# Substitutions at the interface of a nanobody with RimM

The surface that this nanobody covers on ribosome maturation factor RimM, from Bacillota, consists largely of β-strands and neighboring loops. It presents exposed hydrophobic side chains, several acidic groups and a stretch of backbone available for hydrogen bonding. All structures and binding outcomes here are model predictions, and experiments might show something different.

Target sequence: MEKRIKVGKITSTHGVKGEVKVYPLTDFPARFNKGNKVYLGEEQLTIERSRPQKNLFILKFAGFDNINDILKFKDKYLEIDKEQLVPLEEGEYYIFDIIDCEVYDDSDNLIGVVTSVFSTGSNDVYVVKGENKEYLIPAIESVISSVDIESKKITITPIAGLLE

Starting nanobody: DVQLVESGGGLVQPGGSLRLSCAASGRTSSIHIQGWFRQAPGKEREFIGAILVSSHFVYYALSEKGRFTISRDNSKNTLYLQMNSLRPEDTAVYYCAAISKRPRYYRTFDYWGQGTLVTVSS

Predicted starting complex, target first:
Amino acid sequence: MEKRIKVGKITSTHGVKGEVKVYPLTDFPARFNKGNKVYLGEEQLTIERSRPQKNLFILKFAGFDNINDILKFKDKYLEIDKEQLVPLEEGEYYIFDIIDCEVYDDSDNLIGVVTSVFSTGSNDVYVVKGENKEYLIPAIESVISSVDIESKKITITPIAGLLE
Amino acid sequence: DVQLVESGGGLVQPGGSLRLSCAASGRTSSIHIQGWFRQAPGKEREFIGAILVSSHFVYYALSEKGRFTISRDNSKNTLYLQMNSLRPEDTAVYYCAAISKRPRYYRTFDYWGQGTLVTVSS
């Protein structure tokens, strides 16, 4: 049913030459590199220029050279097809596969369920909601013992202070 | 909208200590996670650690070697960074940042302070 994945939200225009400010919804910043294609509704657009600005990207789409051409895009979502997903390296996972995984310690005790993920810039951190407490679990090799996407199960090796 | 203001930076000798504060104002009930970052001149911004506002659970960056402690006073909406045994390489602008509560699976820090300068030199 859903073939599209939201990767950004257009928040405003930037300047008068067709640039827009985009809030990223993706964990893959190269998504917005020059030459990449994204959807806006049913229309496929090609990114002509891209630069980061704080927590946003400033994008320019090919063929949209004037502020009047892009005013209608405000508050709309940029999407990609699932076929546009970047192939994963060993040990990498898509966020939508990690969400709702049950997290267990190395003694098979349930810690909680992954509800969201955030980036530190260096590694991802899983937000894990247990019965009475939330945890921040770094998605790094020394902590993540195994990930089974099909069974939605993650096993961790608790290091000192990790769960306290 | 959330506003973050850091304070407590300054000049300190090697081996010294500083405590940084980050006062949050505005829609503070929307804050889910707060964190500390720093940026030395000519370097990329570096993550130090983050705290869950709800449980006070703290995650420290892997490079952190136990010299820094993050805490939060929820009644004052103030985040703290206690820095001990400071070294010249800790010289940087230190930033407070926050992640808001949103119905979104992947998140980045949405709100940032202006930074406070810490200089460690003899």

Residues are numbered sequentially along each chain, not by an antibody scheme. In the starting model, binder I33, I99 and F109 gather around target F118. CDR2 covers the target strand around L136, and the CDR3 backbone pairs with target V117 and S119. Each round modifies the incumbent, the best design so far, and is compared with it.

Round 1. Once L52V/S55R/I99V is introduced, the nanobody is predicted to become a much weaker binder. In the incumbent, CDR2 L52 rests on target E134, Y135 and L136, binder S55 grazes target K133 and E134, and CDR3 I99 meets target F118. The variant shortens two hydrophobic side chains and adds a long cation, but it cannot be placed reliably, and this round does not separate their effects.

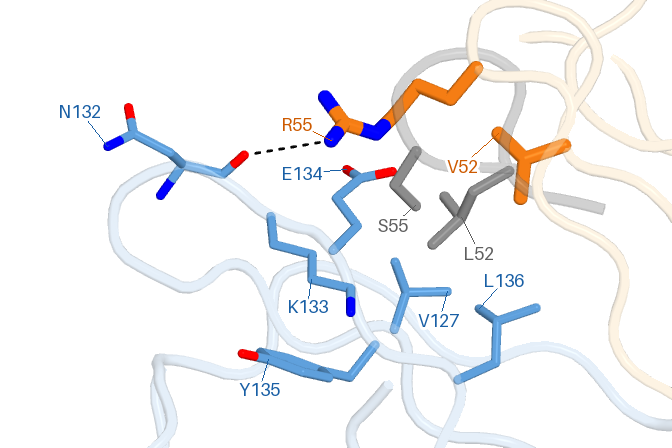
L52V and S55R are shown near target K133, E134, Y135 and L136, with old side chains in gray, new ones in orange and target residues in blue. Dashes in these pictures mark polar contacts in a single prediction; some don't hold up in repeat predictions, and the text doesn't count them.

Round 2. Against the target, the L52Y/Y105N/D110S variant performs far worse than the incumbent in the model. Besides enlarging position 52, it alters CDR3 Y105, which touches target I99 and pairs with the V117 backbone, and CDR3 D110, which hydrogen-bonds to target Y23 and N55. No dependable pose emerges to show which change matters.

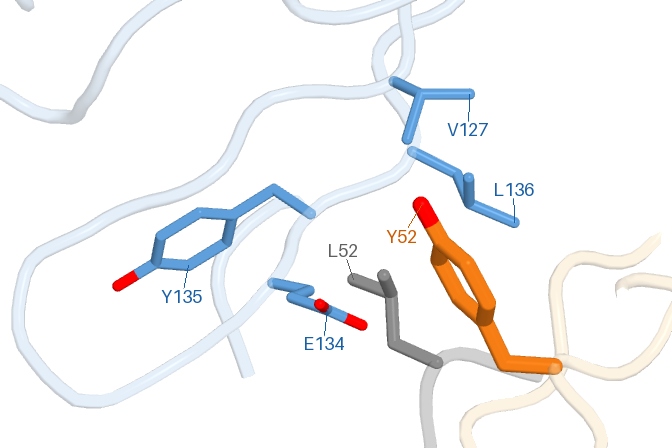
L52Y is shown beside target V127, E134, Y135 and L136.

Round 3. For the S55R variant, the interface is predicted to bind worse. The original serine only brushes target K133 and E134. Arginine may be too bulky here or be repelled by the lysine, although its placement is uncertain. The loss is smaller than in round 1, suggesting that the valine substitutions, singly or together, add a cost in that combination.

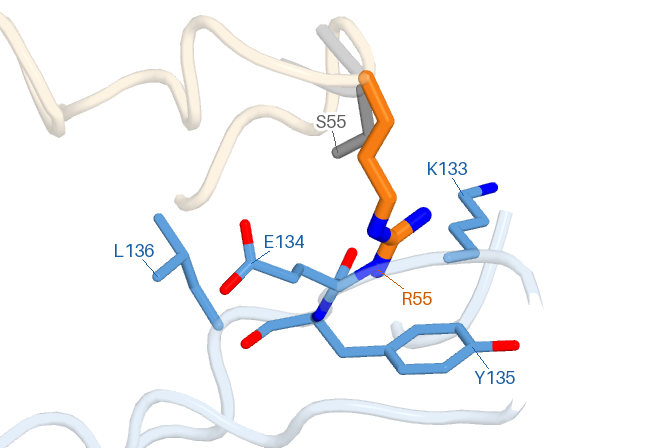
S55R, laid onto the earlier design's pose, is shown with target K133 through L136.

Round 4. In the modelled complex, the L52R/Y59F/R104Y variant binds far less favorably than the incumbent. It places a charge at position 52, removes the hydroxyl of CDR2 Y59, a residue that hydrogen-bonds to target N123, and replaces the CDR3 arginine lying on target Y23 and L25. The resulting geometry is unresolved, and no single substitution can be blamed.

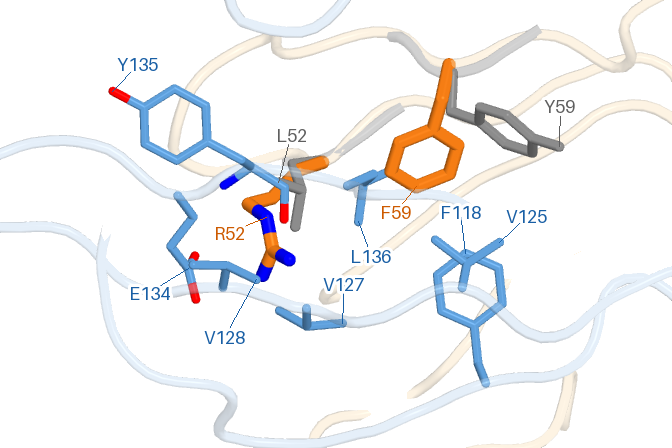
Y59F and L52R, laid onto the earlier design's pose, are shown near target V125, V127, E134 and L136.

Round 5. The sequence containing Y105V is predicted to bind with about unchanged tightness. Like tyrosine, valine touches target I99 and forms the backbone hydrogen bond with target V117, so the aromatic ring appears dispensable. The starting design remains the incumbent.

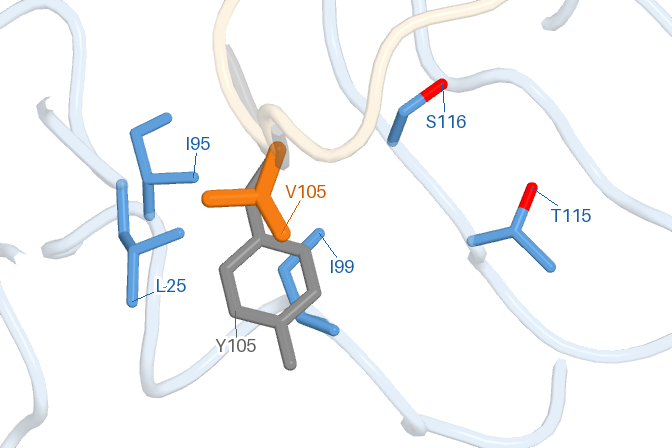
Y105V is shown near target L25, I95 and I99, with the old binder laid onto the new pose.

Round 6. With Y105P/Y106G, the nanobody is expected to be neither a tighter nor a weaker binder. Binder P105 touches target P24 in place of the earlier I99 and V117 contacts. Binder Y106 spans target T26, D27, I95, V117 and S119, whereas glycine only skims T26 and D27. The contacts do not explain why these losses cost so little, and the pair is not retained.

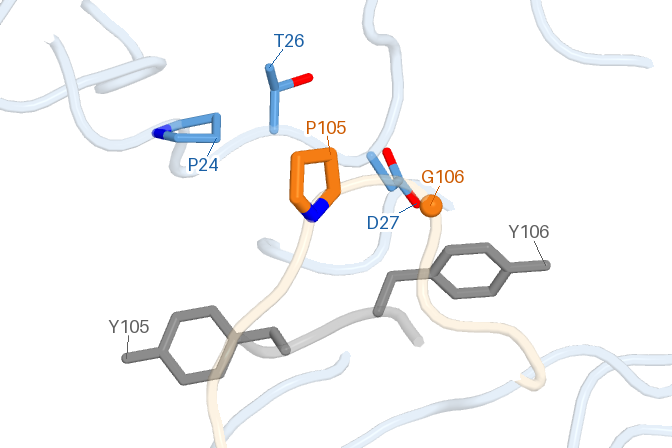
Y105P/Y106G is shown with target P24, T26 and D27, with the old binder laid onto the new pose.

Round 7. The I33W/L52W/F57N variant is computed to perform far worse than the incumbent. Originally, CDR1 I33 touches target F118, and CDR2 F57 lies across target Y135, L136 and the terminal residues L162 to E164. The tryptophans may crowd the interface and asparagine may sacrifice hydrophobic coverage, but the model gives no trustworthy arrangement to support either reading.

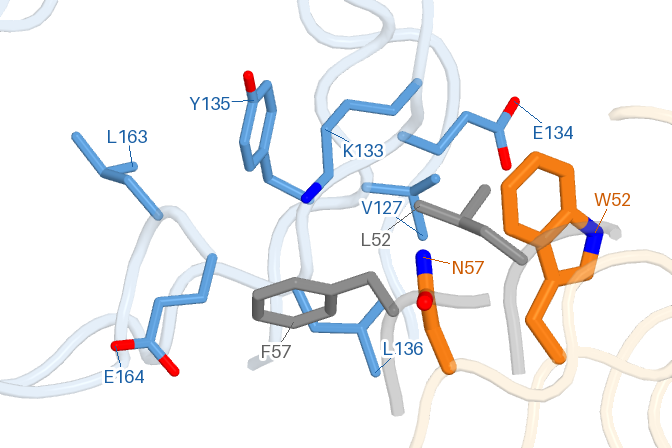
F57N and L52W are shown near target V127, Y135, L136, L163 and E164.

Round 8. For the F109N variant, the modelled interface binds far worse. CDR3 F109 belongs to the hydrophobic group around target F118, and with asparagine there the nanobody has no well-defined docking position. Because this substitution stands alone, it suggests that nonpolar contact with target F118 is important.

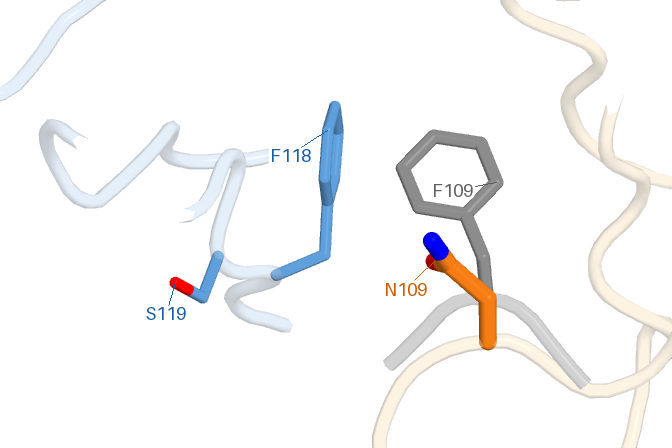
F109N, laid onto the earlier design's pose, is shown beside target F118 and S119.

Round 9. In the computed complex, the L52K variant binds far less favorably than the incumbent. Leucine lies against the target strand from E134 to L136, while the lysine variant cannot be positioned with confidence. Although target E134 is acidic, the likely preference is for a nonpolar side chain, since partly burying a charge beside target L136 would be costly.

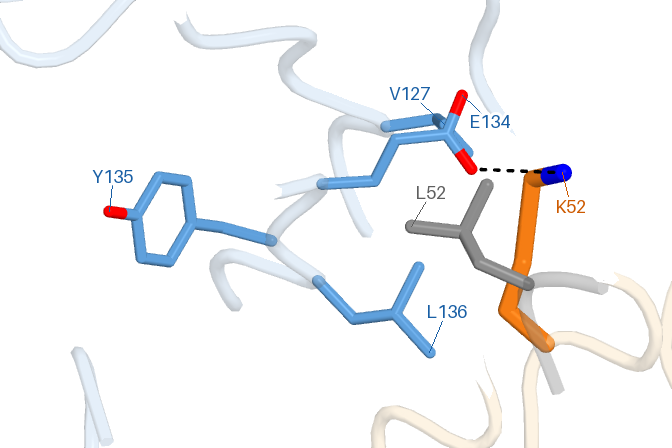
L52K is shown with target V127, E134, Y135 and L136.

Round 10. The sequence containing Y59L is predicted to bind much more tightly and becomes the incumbent. Leucine gives up the hydrogen bond to target N123 but keeps the contacts with target V125, L136 and P138. Elsewhere, binder Y106 gains contact with target F118. A compact aliphatic side chain may fit this nonpolar patch more easily, at least in this sequence background.

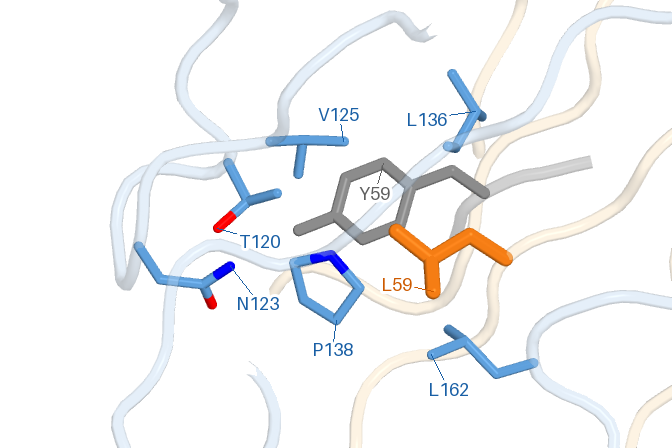
Y59L is shown among target N123, V125, L136 and P138.

Round 11. Once K101N/R102T is introduced, the nanobody becomes a tighter binder in the model, and both substitutions are carried forward. CDR3 position 101 has no persistent target contact before or after. Binder R102 grazes target Y23 and N55, and threonine grazes only the latter, while binder R107 gains packing against target S116. Reduced positive charge or an altered loop shape may help, but the direct contacts explain little.

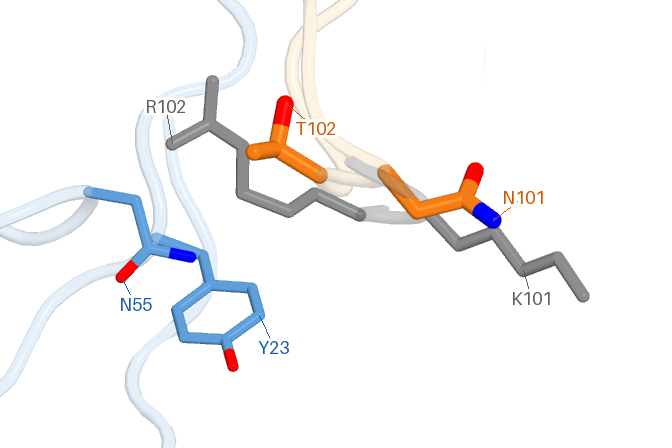
K101N/R102T is shown with target Y23 and N55.

Round 12. The S55N/L59Y/R104G variant is predicted to perform on par with the incumbent and is not adopted. Binder S55 by now hydrogen-bonds to the backbone of target E134, as does asparagine. Tyrosine at 59 covers the same patch as leucine, while glycine at 104 trades contact with target P24 for glancing ones nearby. Given round 10, the tolerance of tyrosine is unexplained; the other changes may compensate.

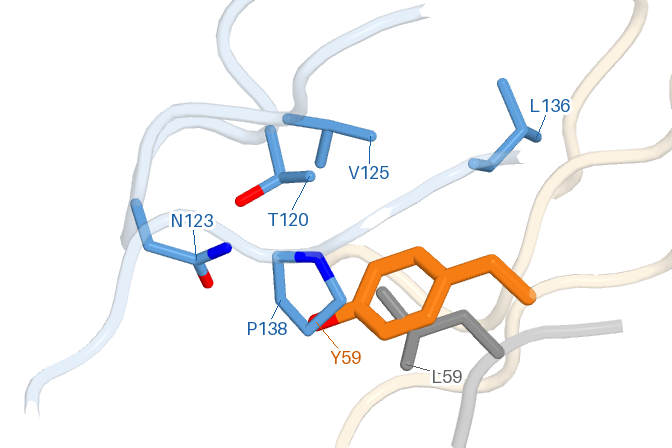
L59Y is shown among target N123, V125, L136 and P138.

Round 13. For the S54V variant, the computed interface binds essentially no differently. CDR2 S54 hydrogen-bonds to target E134, whereas valine makes no lasting contact. That bond probably contributes little, perhaps because water competes for it. Serine stays.

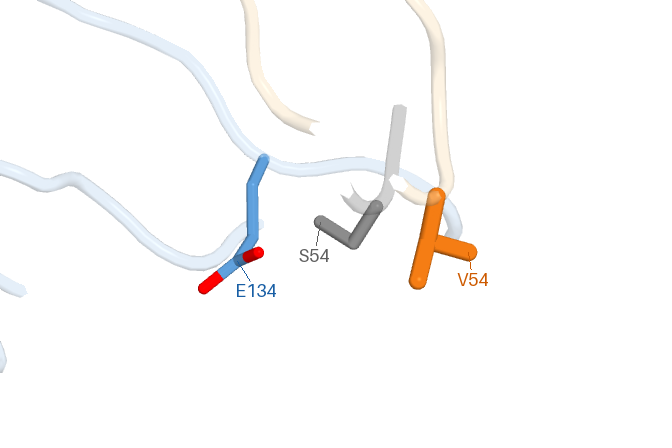
S54V is shown beside target E134.

Round 14. In the modelled complex, the L52V/S55N/R107L variant binds more favorably than the incumbent and replaces it. Binder V52 keeps target E134 and L136 but loses Y135. Binder N55 preserves the bond to the target E134 backbone and adds contact with K133. In CDR3, L107 loses the hydrogen bond to target S116 yet still rests against it and pairs with the V117 backbone. The gain belongs to the combination, which also shows that valine at 52 is acceptable in a setting other than that of round 1.

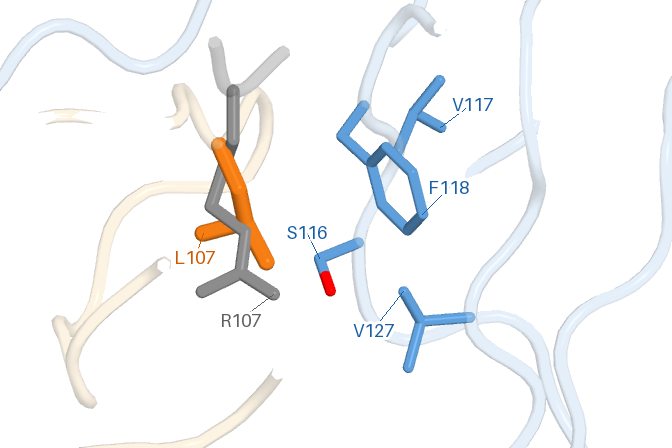
R107L is shown with target S116, V117, F118 and V127.

Round 15. The sequence containing Y105P/L107R is expected to bind about as tightly as the incumbent, which is kept. Proline here preserves the contact with target I99 and the V117 backbone bond, presumably through its carbonyl. Arginine restores the hydrogen bond to target S116, while binder V52 loses contact with target E134. This argues against crediting L107 alone for the previous gain.

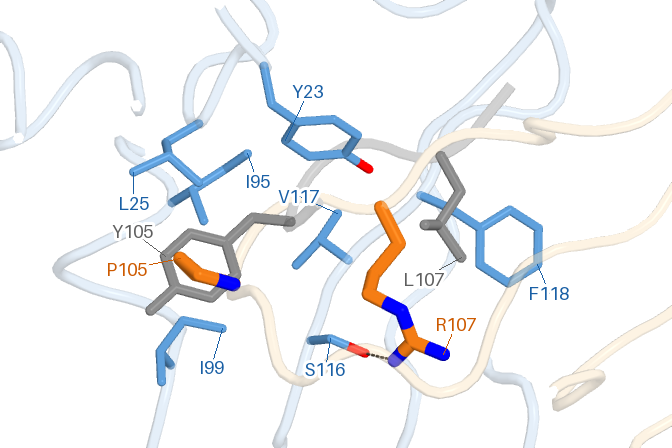
Y105P/L107R is shown near target I99, S116 and V117, with the old binder laid onto the new pose.

Round 16. With R104L/Y106D, predicted binding becomes neither tighter nor weaker, and the incumbent stands. Binder L104 keeps target Y23 but loses P24. Binder D106 still touches target D27 and I95, but loses V117, F118 and a hydrogen bond to D124, and brings a like charge close to D27. New packing of binder L107 on target V117 may offset some of this, though the contacts do not fully account for the result.

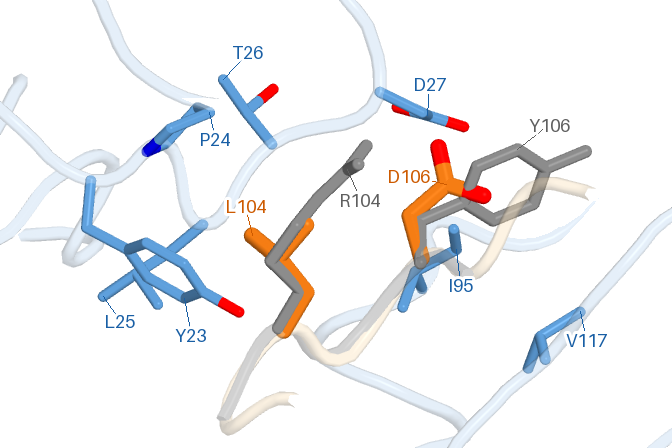
R104L/Y106D is shown with target Y23, P24, D27, I95 and V117.

The best design overall is the round 14 variant, which carries L52V/S55N/Y59L/K101N/R102T/R107L and is predicted to bind far better than the start.

Final sequence: DVQLVESGGGLVQPGGSLRLSCAASGRTSSIHIQGWFRQAPGKEREFIGAIVVSNHFVLYALSEKGRFTISRDNSKNTLYLQMNSLRPEDTAVYYCAAISNTPRYYLTFDYWGQGTLVTVSS

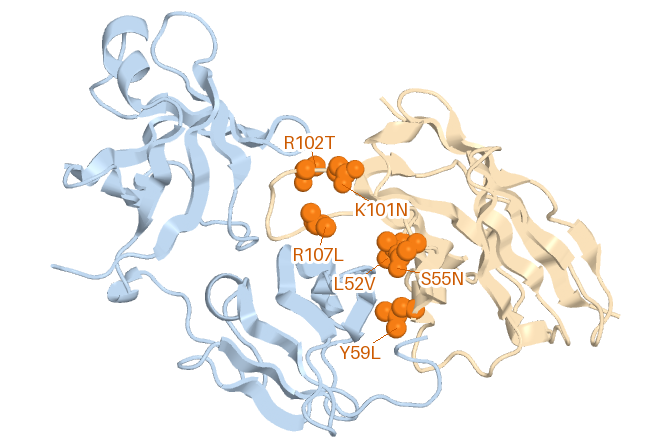
The final complex is shown with the target in pale blue, the binder in pale orange and side chains that differ from the start as orange spheres.

The predictions favor a binder that covers two hydrophobic areas of RimM. Around target F118, binder I33, I99 and F109 supply nonpolar side chains, with the clearest evidence for F109. Around target L136, the preferred arrangement is leucine or valine at binder position 52 and leucine at 59, alongside F57, whose contribution is never isolated. A small, neutral polar residue at 55 suits the backbone of target E134.

In CDR3, backbone pairing with target V117 persists in the best design, while the side chains at binder positions 104 to 107 tolerate considerable change, and the neutral pair N101/T102 is favored over the cationic one. The predictions disfavor positive charge at 52, arginine at 55 and a small polar residue at 109. Large aromatics at 52 also look unfavorable, although they appear only together with other substitutions.